The target was a DUF433 domain-containing protein from an unclassified Armatimonadota bacterium, or possibly one domain of that protein. Its binding site combined a largely helical surface with a short loop and the C-terminal tail.

Target sequence: MTIPVELQKVLSIDEEVMHGKVCFTGTRVPVTVFFDNLADGMGAAEFLEEYPTVTEHQLNVVLKWTMSQAERSLGLEFAS

The binder, a nanobody, started as: EVQLVESGGGLVQAGGSLRLSCVASGIDLSRFLTAWYRQPPGNERDWVATILDDETWYADSVKGRFTVSRDNAKNTLYLQMNSLEPEDTATYYCWDLYGNIWGQGTLVTVSS

Here is the predicted structure of the unmutated complex.
């Protein structure tokens, strides 16, 4: 399983970090933590305060890719 | 205090056009993803359109008819709706990811 080329500068896999989960590059924060917190009602502002090693740029790259791949269904997940 | 306020809704004939606005205060719309959703009477809230930076995405039902845009100087999100159909009747909401905040909604009624 590989990270899409568009995401390779902002997401990384390291077997020794978070049991090989896909994390924001240079952090121990899995990308799934952002989406889980968003589904629980946290906005990007609160997320970045809680996880300050993650940058706005890293989030925006992931979000653009997500919208392009998931189309309408991920839009609903963001808002639910 | 963070607020999103929609405006521009109203009654319009099928085939007509409307432009919705969403003015933000206390939050900067230019930093993250912002979107339009709509809730038809008696139905669930549906995604309509999203903008992030210079990229936009649209639900299949509105592609070619609706255009989302943002004026960062005015901290305002727009939805230009053309070729309106009765099925577009709904309360339209803006949503901002940065604060995970919704507006109060503006009603659009499209008559046949």
């Amino acid at each position: 399983m590989t990270i899409p080329v568009e995401l390779q500068k902002v997401l990384s896999i390291d077997e020794e970090v978070m049991h090989g989960k896909v994390c924001f590059t240079g952090t121990r924060v899995p990308v799934t933590v952002f989406f889980d917190n968003l589904a629980d009602g946290m906005g990007a502002a609160e997320f970045l305060e809680e996880y300050p090693t993650v940058t706005e740029h890293q989030l925006n790259v992931v979000l653009k890719w997500t919208m392009s791949q998931a189309e309408r269904s991920l839009g609903l997940e963001f808002a639910s | 205090e963070v607020q999103l306020v929609e405006s521009g809704g109203g009654l319009v004939q099928a085939g007509g056009s409307l432009r919705l606005s969403c003015v933000a205060s206390g939050i900067d719309l230019s930093r993250f993803l912002t979107a339009w959703y709509r809730q038809p009477p008696g139905n669930e809230r549906d995604w309509v359109a999203t903008i992030l930076d210079d990229e936009t995405w649209y639900a299949d039902s509105v592609k070619g008819r609706f255009t989302v845009s943002r004026d960062n100087a005015k901290n305002t999100l727009y939805l230009q709706m053309n070729s309106l159909e009765p099925e577009d009747t709904a309360t339209y909401y803006c949503w901002d990811l940065y604060g995970n905040i919704w507006g109060q909604g503006t009603l659009v009624t499209v008559s046949s």

Residues were numbered sequentially along each chain, not by an antibody scheme. All structures and outcomes came from computation, so they were plausible estimates rather than measurements.

## Candidate 1: L33G + Y58I

The binder's L33, in CDR1, rested against target M67, while its Y58, in CDR2, grazed target R72. The candidate ranked far lower than the starting design, the initial reference. No reliable binding pose emerged. Glycine may have removed hydrophobic packing and loosened the loop, though Y58I could have contributed.

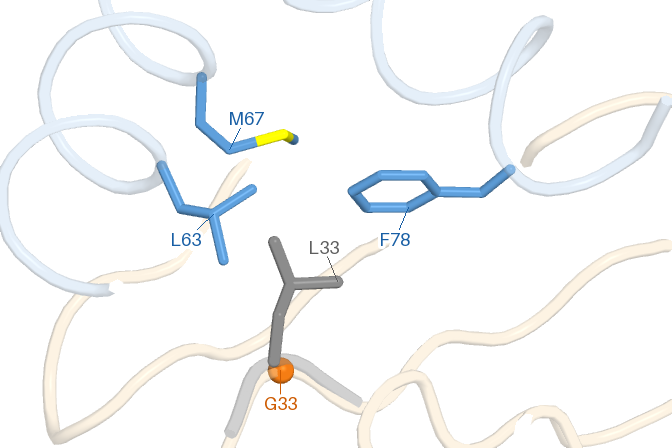
L33G is shown with target L63, M67 and F78, with the old side chain gray, the new residue orange and target residues blue. The close-ups each come from a single predicted structure, whose polar contacts are dashed; the text counts only contacts that most of the models share.

## Candidate 2: T50E + E55N

In CDR2, T50 lay against target M67 and E55 brushed target K64. The pair was predicted to weaken binding greatly, and the nanobody could not be placed with confidence. A charged glutamate beside a nonpolar methionine was a plausible cause.

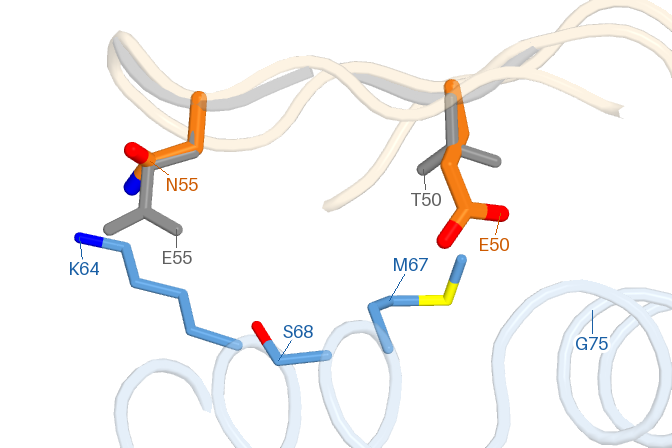
T50E + E55N is laid onto the earlier pose, near target K64, M67 and S68.

## Candidate 3: E55I + W57Y

E55 made only glancing contact, but its CDR2 neighbour W57 covered target K64 and M67 and hydrogen-bonded to target S68. This candidate scored below the reference. I55 found no steady partner, and Y57 lay against target M67 and E71. The smaller ring's loss of the lysine contact and hydrogen bond may have been the cost.

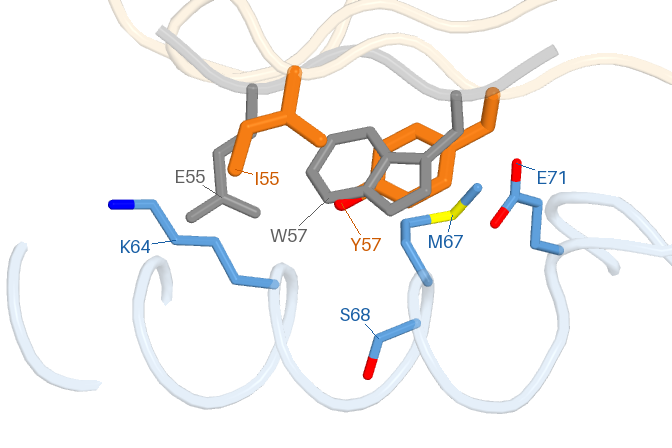
E55I + W57Y appears beside target K64, M67, S68 and E71.

## Candidate 4: E55R + N100F

E55 sat at the edge of target K64. In CDR3, N100 touched target L38 and M42 and hydrogen-bonded to the backbone of target G41 and M42. The ranking was essentially unchanged, and the reference stayed. R55 hydrogen-bonded to target S68, while F100 lay across target L38 and G41 to G43. These contacts perhaps offset the lost backbone bonds and some packing lost elsewhere.

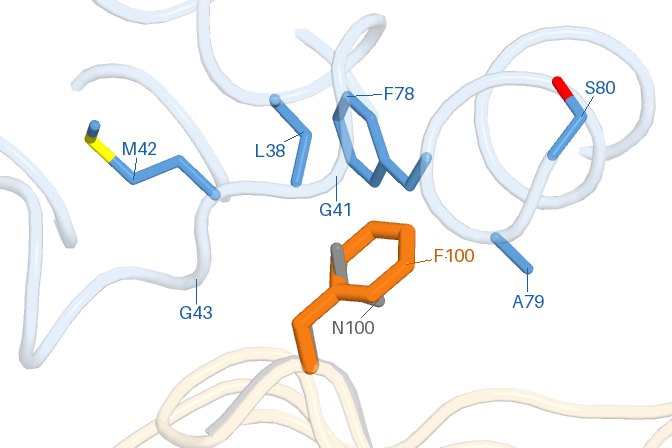
N100F is shown with target L38, G41, M42 and G43.

## Candidate 5: L97A + G99P

CDR3's L97 nestled among target F34, L38 and L63, its backbone hydrogen-bonded to that of target A44, while G99 skimmed target G43. The variant was expected to be a much weaker binder and had no dependable pose. Alanine probably underfilled the hydrophobic patch, and proline may have distorted the loop.

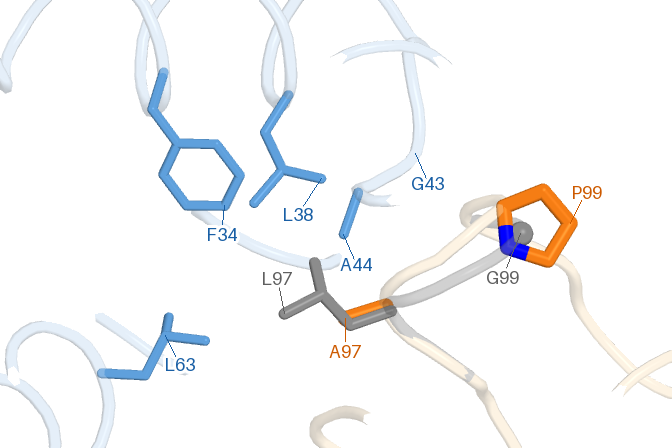
L97A + G99P is overlaid on the earlier pose, with target F34, L38, G43, A44 and L63.

## Candidate 6: T50S + Y98T

T50 touched target M67, and CDR3's Y98 met target A44 and A45 through both packing and backbone hydrogen bonds. This candidate ranked higher and became the reference, carrying both mutations forward.

S50 only grazed the methionine, and T98 kept the backbone bonds without the packing. Elsewhere, binder E55, L97 and N100 gained packing against target K64, A44 and G41, respectively. Smaller side chains may have let their neighbours settle closer, but neither mutation was tested alone.

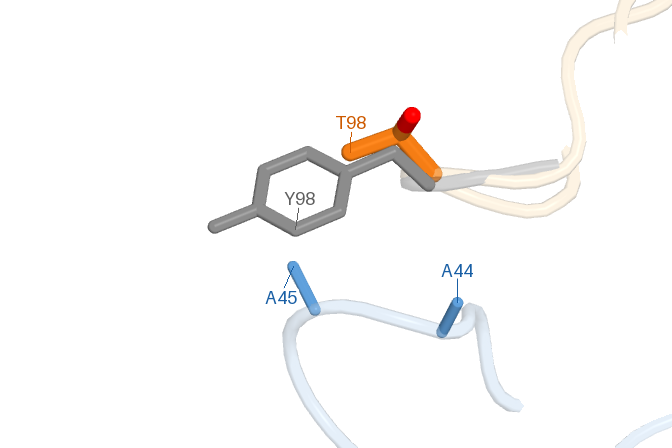
Y98T is shown next to target A44 and A45.

## Candidate 7: R31S + L52G

In CDR1, R31 formed a salt bridge with target E56 and a backbone hydrogen bond to target N60. CDR2's L52 leaned on target N60 and K64. The mutations were predicted to destabilize the complex severely, leaving its arrangement uncertain. Removing a charge pair and nearby packing together likely left too little grip on this helix.

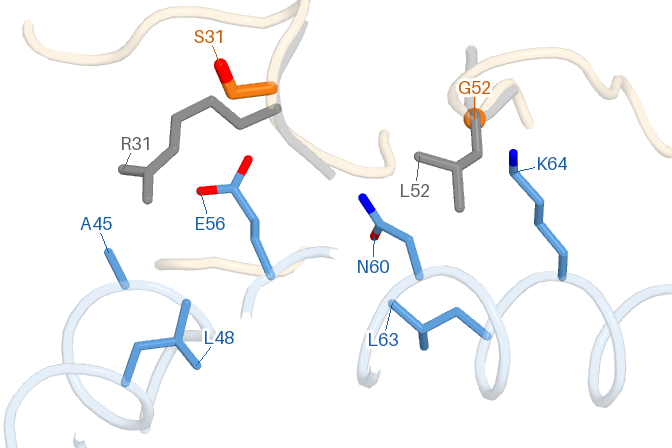
R31S + L52G is placed on the earlier pose, beside target E56, N60 and K64.

## Candidate 8: L97Y + G99T

L97 now contacted target L38, A44 and L63, and G99 lightly touched target G43. The candidate scored far below the reference, without a trustworthy pose. Tyrosine may have been too bulky or polar for the patch, although G99T could also have been responsible.

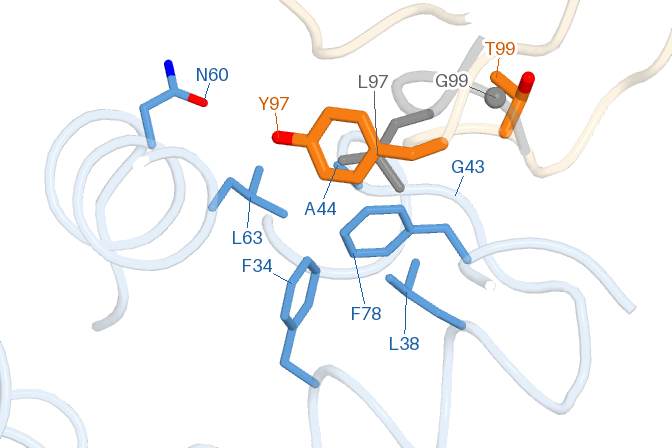
L97Y + G99T is superimposed on the earlier pose, near target L38, G43, A44 and L63.

## Candidate 9: L52I + W57R

L52 lay against target N60 and K64, and W57 spanned target K64, M67 and S68. Binding was predicted to weaken sharply. I52 added contacts with target L63 and M67, and R57 touched target M67 and formed a salt bridge with target E71. However, binder L33 and W47 both lost hold of target M67, which may have outweighed the new charge pair.

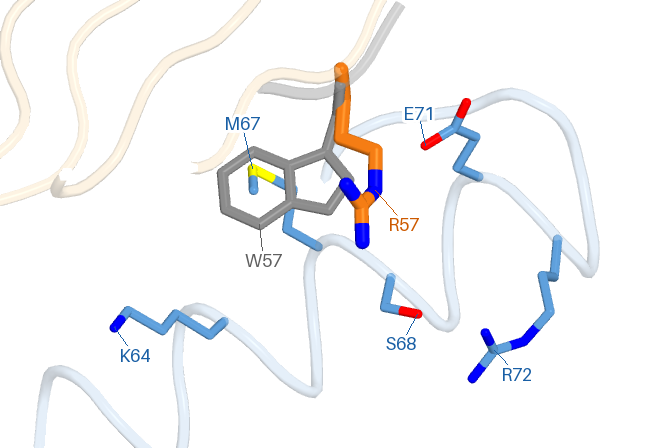
W57R is drawn with target K64, M67, S68 and E71.

## Candidate 10: L52A + W57N

The same CDR2 residues, both touching target K64, were replaced by smaller ones. This variant ranked about level with the reference and was not kept. A52 retained target N60 and N57 retained target K64, while the pose shifted and binder L33 gained contacts with target N60 and L63. That rearrangement may have compensated for the missing bulk.

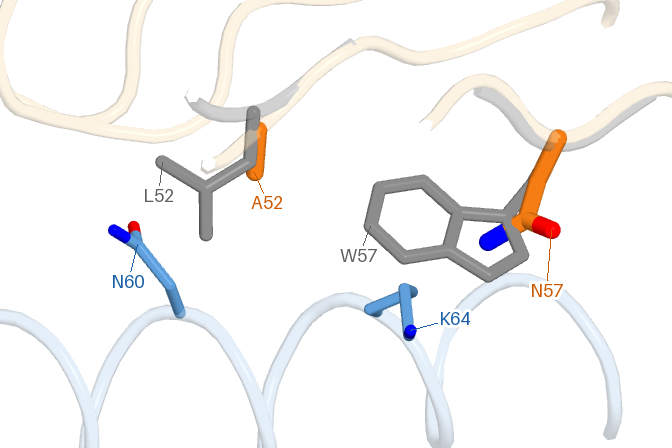
L52A + W57N is shown near target N60 and K64, with the old binder laid onto the new pose.

## Candidate 11: L52H + L97A

L52 met target N60 and K64, while L97 sat against target L38, A44 and L63. The candidate ranked much lower. H52 hydrogen-bonded to target N60, but binder positions 52, 53 and 55 all lost target K64, including the salt bridge from D53. A97 kept only its backbone bond. Losing either the lysine contacts or the hydrophobic packing could have explained the drop.

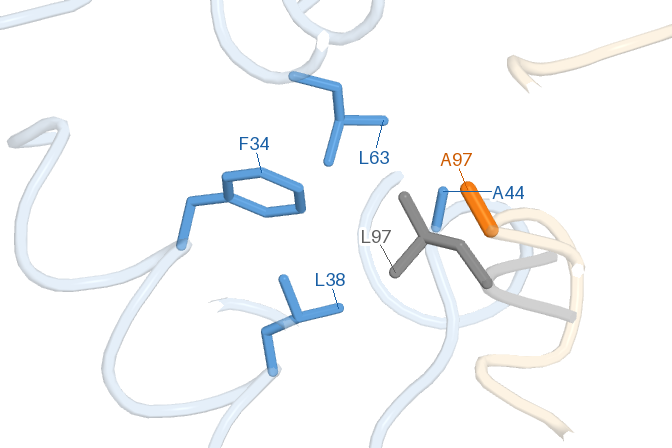
L97A appears among target F34, L38, A44 and L63.

## Candidate 12: L52Y + N100M

L52 rested on target N60 and K64. N100 hydrogen-bonded to the backbone of target L38 and M42 and touched target G41. A far weaker binder was expected from this pair, and no pose was convincing. Tyrosine possibly crowded the helix, and methionine lacked the amide that had bonded to the target backbone.

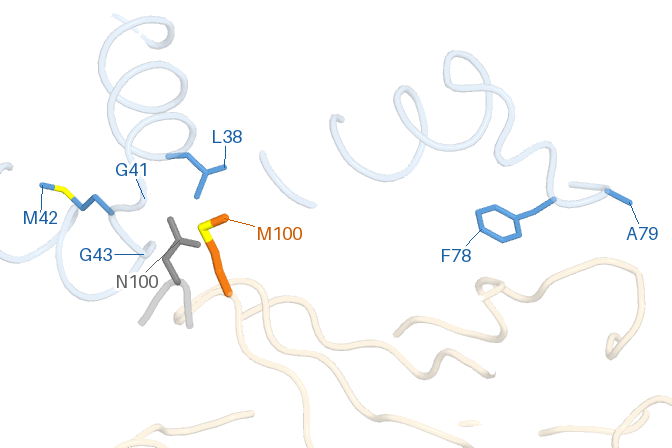
N100M is shown beside target L38, G41 and M42.

## Candidate 13: F32E + T98R

CDR1's F32 was surrounded by target A44, L48, E56, L59 and N60, while T98 paired with the backbone of target A44 and A45. These mutations were predicted to destabilize the complex greatly, and its geometry was unresolved. Glutamate in a largely nonpolar pocket beside the target's acidic E56 was a likely problem, though T98R was not ruled out.

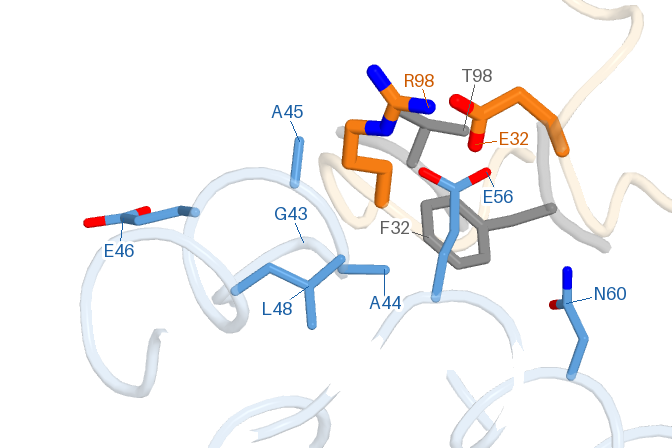
F32E + T98R is laid onto the earlier pose, with target A44, A45, L48 and E56.

## Candidate 14: W57S + N100F

W57 engaged target K64, M67 and S68, and N100 bonded to the backbone of target L38 and M42. The variant scored far below the reference. S57 scarcely reached target M67, and F100 traded hydrogen bonds for packing. Binder R31 and W47 also lost contacts. Because N100F had been tolerated in candidate 4, suspicion fell on W57S, here without the pose shift that accompanied W57N.

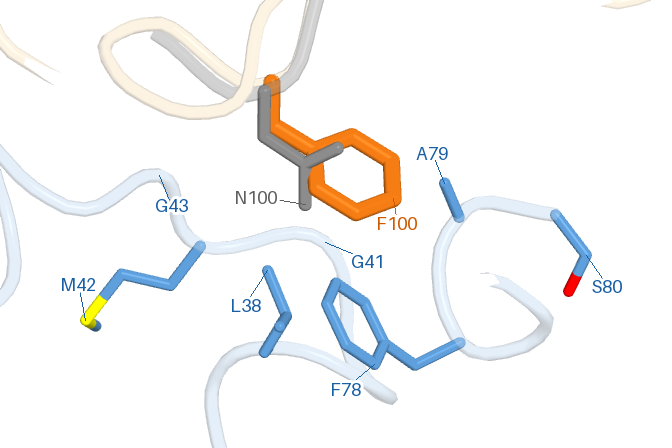
N100F is drawn with target L38, G41, M42 and A79.

## Candidate 15: L97I + G99L

L97 occupied the patch formed by target L38, A44 and L63, with G99 just reaching target G43. The pair was predicted to strengthen binding, and both mutations entered the reference.

I97 kept the packing against both target leucines and the backbone bond to target A44. L99 only brushed target G41, G43 and A45. The contacts did not explain the gain, though a beta-branched residue and the loss of a flexible glycine might have steadied CDR3.

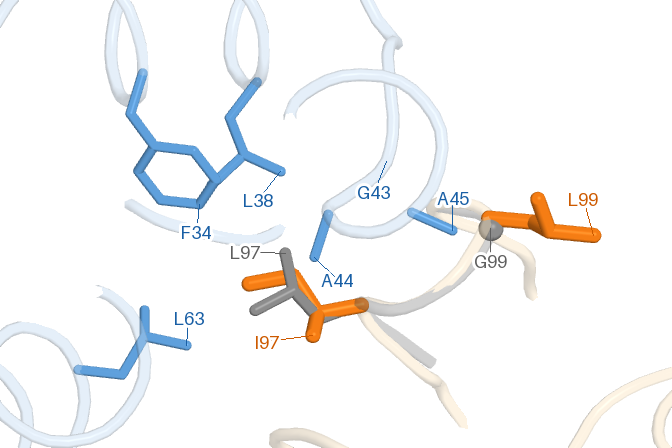
L97I + G99L appears with target L38, G43, A44, A45 and L63.

## Candidate 16: R31Y + F32Y

R31 held the salt bridge to target E56, and F32 sat among target A44, L48, E56 and N60. The candidate ranked far lower and could not be reliably positioned. Y31 could not supply the charge pair, and the hydroxyl of Y32 may have fitted the pocket poorly.

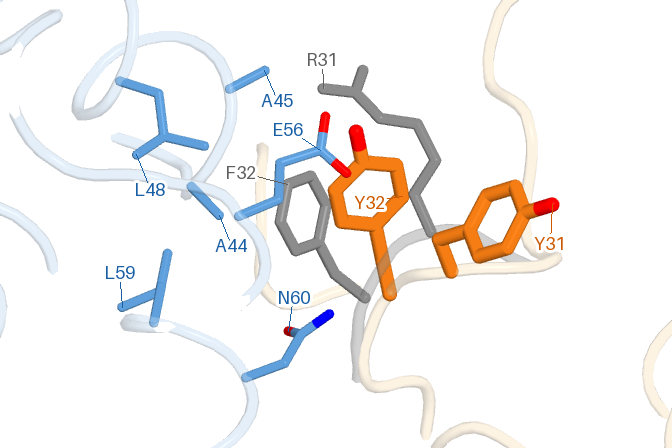
R31Y + F32Y is overlaid on the earlier pose, near target A44, L48, E56 and N60.

## Candidate 17: R31H + S50N

R31 paired with target E56, while S50 made slight contact with target M67. This variant was expected to be a weaker binder. H31 kept the backbone bond to target N60 but replaced the salt bridge with a hydrogen bond and packing. N50 stayed marginal, and binder W47 lost target M67. Mostly uncharged histidine was probably a poorer partner for glutamate, though S50N may have shared the cost.

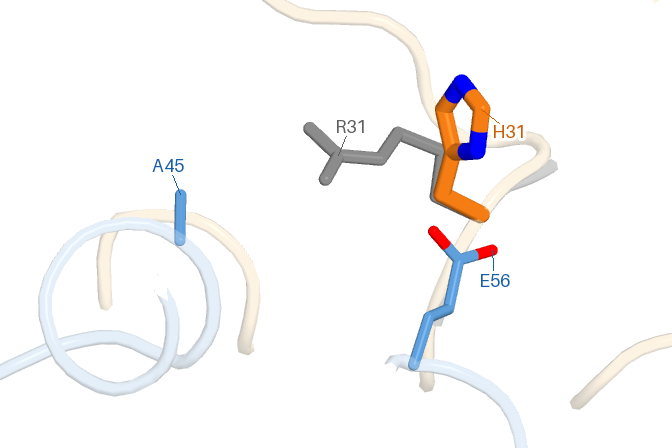
R31H is shown beside target A45 and E56.

## Candidate 18: L52R + Y58K

L52 touched target N60 and K64, and Y58 made a backbone hydrogen bond to target E71. The mutations were predicted to weaken binding greatly, with no credible pose. Arginine may have been crowded or repelled by target K64, while the part played by Y58K remained unclear.

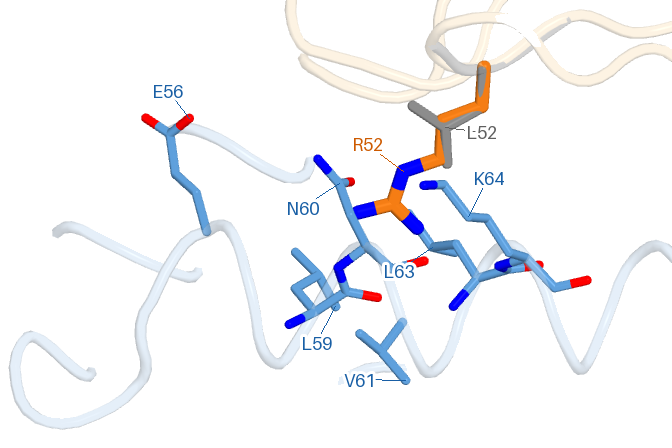
L52R is placed on the earlier pose, with target N60, L63 and K64.

## The final design

Candidate 15 was the best overall, carrying T50S + L97I + Y98T + G99L. It ranked far higher than the start, and its interface was predicted with confidence.

Final sequence: EVQLVESGGGLVQAGGSLRLSCVASGIDLSRFLTAWYRQPPGNERDWVASILDDETWYADSVKGRFTVSRDNAKNTLYLQMNSLEPEDTATYYCWDITLNIWGQGTLVTVSS

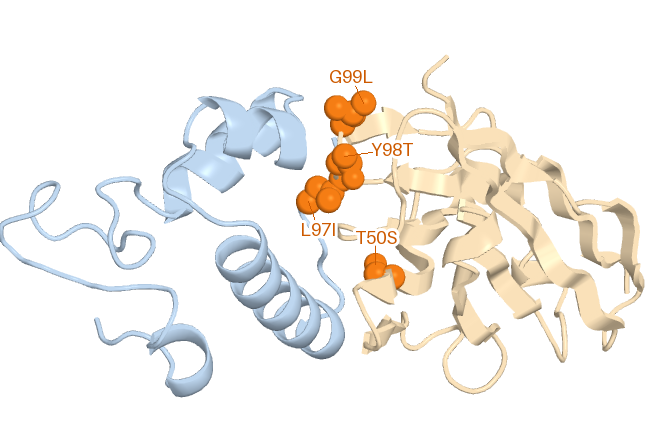
The final complex is shown with the target pale blue, the binder pale orange and side chains that differ from the start as orange spheres.

## What the predictions favored

Since mutations came in pairs, preferences at single positions were inferences. In CDR1, the predictions favored a positive R31 opposite target E56 and a nonpolar ring, F32, between target A44 and L48. In CDR3, they favored leucine or isoleucine at 97 against target L38 and L63, with backbone bonds from 97 and 98 to target A44 and A45. Position 98 needed no ring, 99 accepted leucine, and N100 bonded to the target backbone, although phenylalanine was tolerated there in one pairing.

Binder L33, W47 and W57 covered target M67, with a small serine nearby at 50, while L52 and the acidic D53 held target K64. Binder Y37, W95 and W102 met the target's tail but were never varied. Shrinking 52 and 57 together was tolerated with a shifted pose, whereas every other candidate altering either ranked lower.

The predictions argued against replacing R31 or F32, glycine at 33, glutamate at 50, large aromatic or charged residues at 52, and alanine or tyrosine at 97. They favored keeping the hydrophobic contacts, charge pairs and backbone bonds intact while adjusting the residues around them.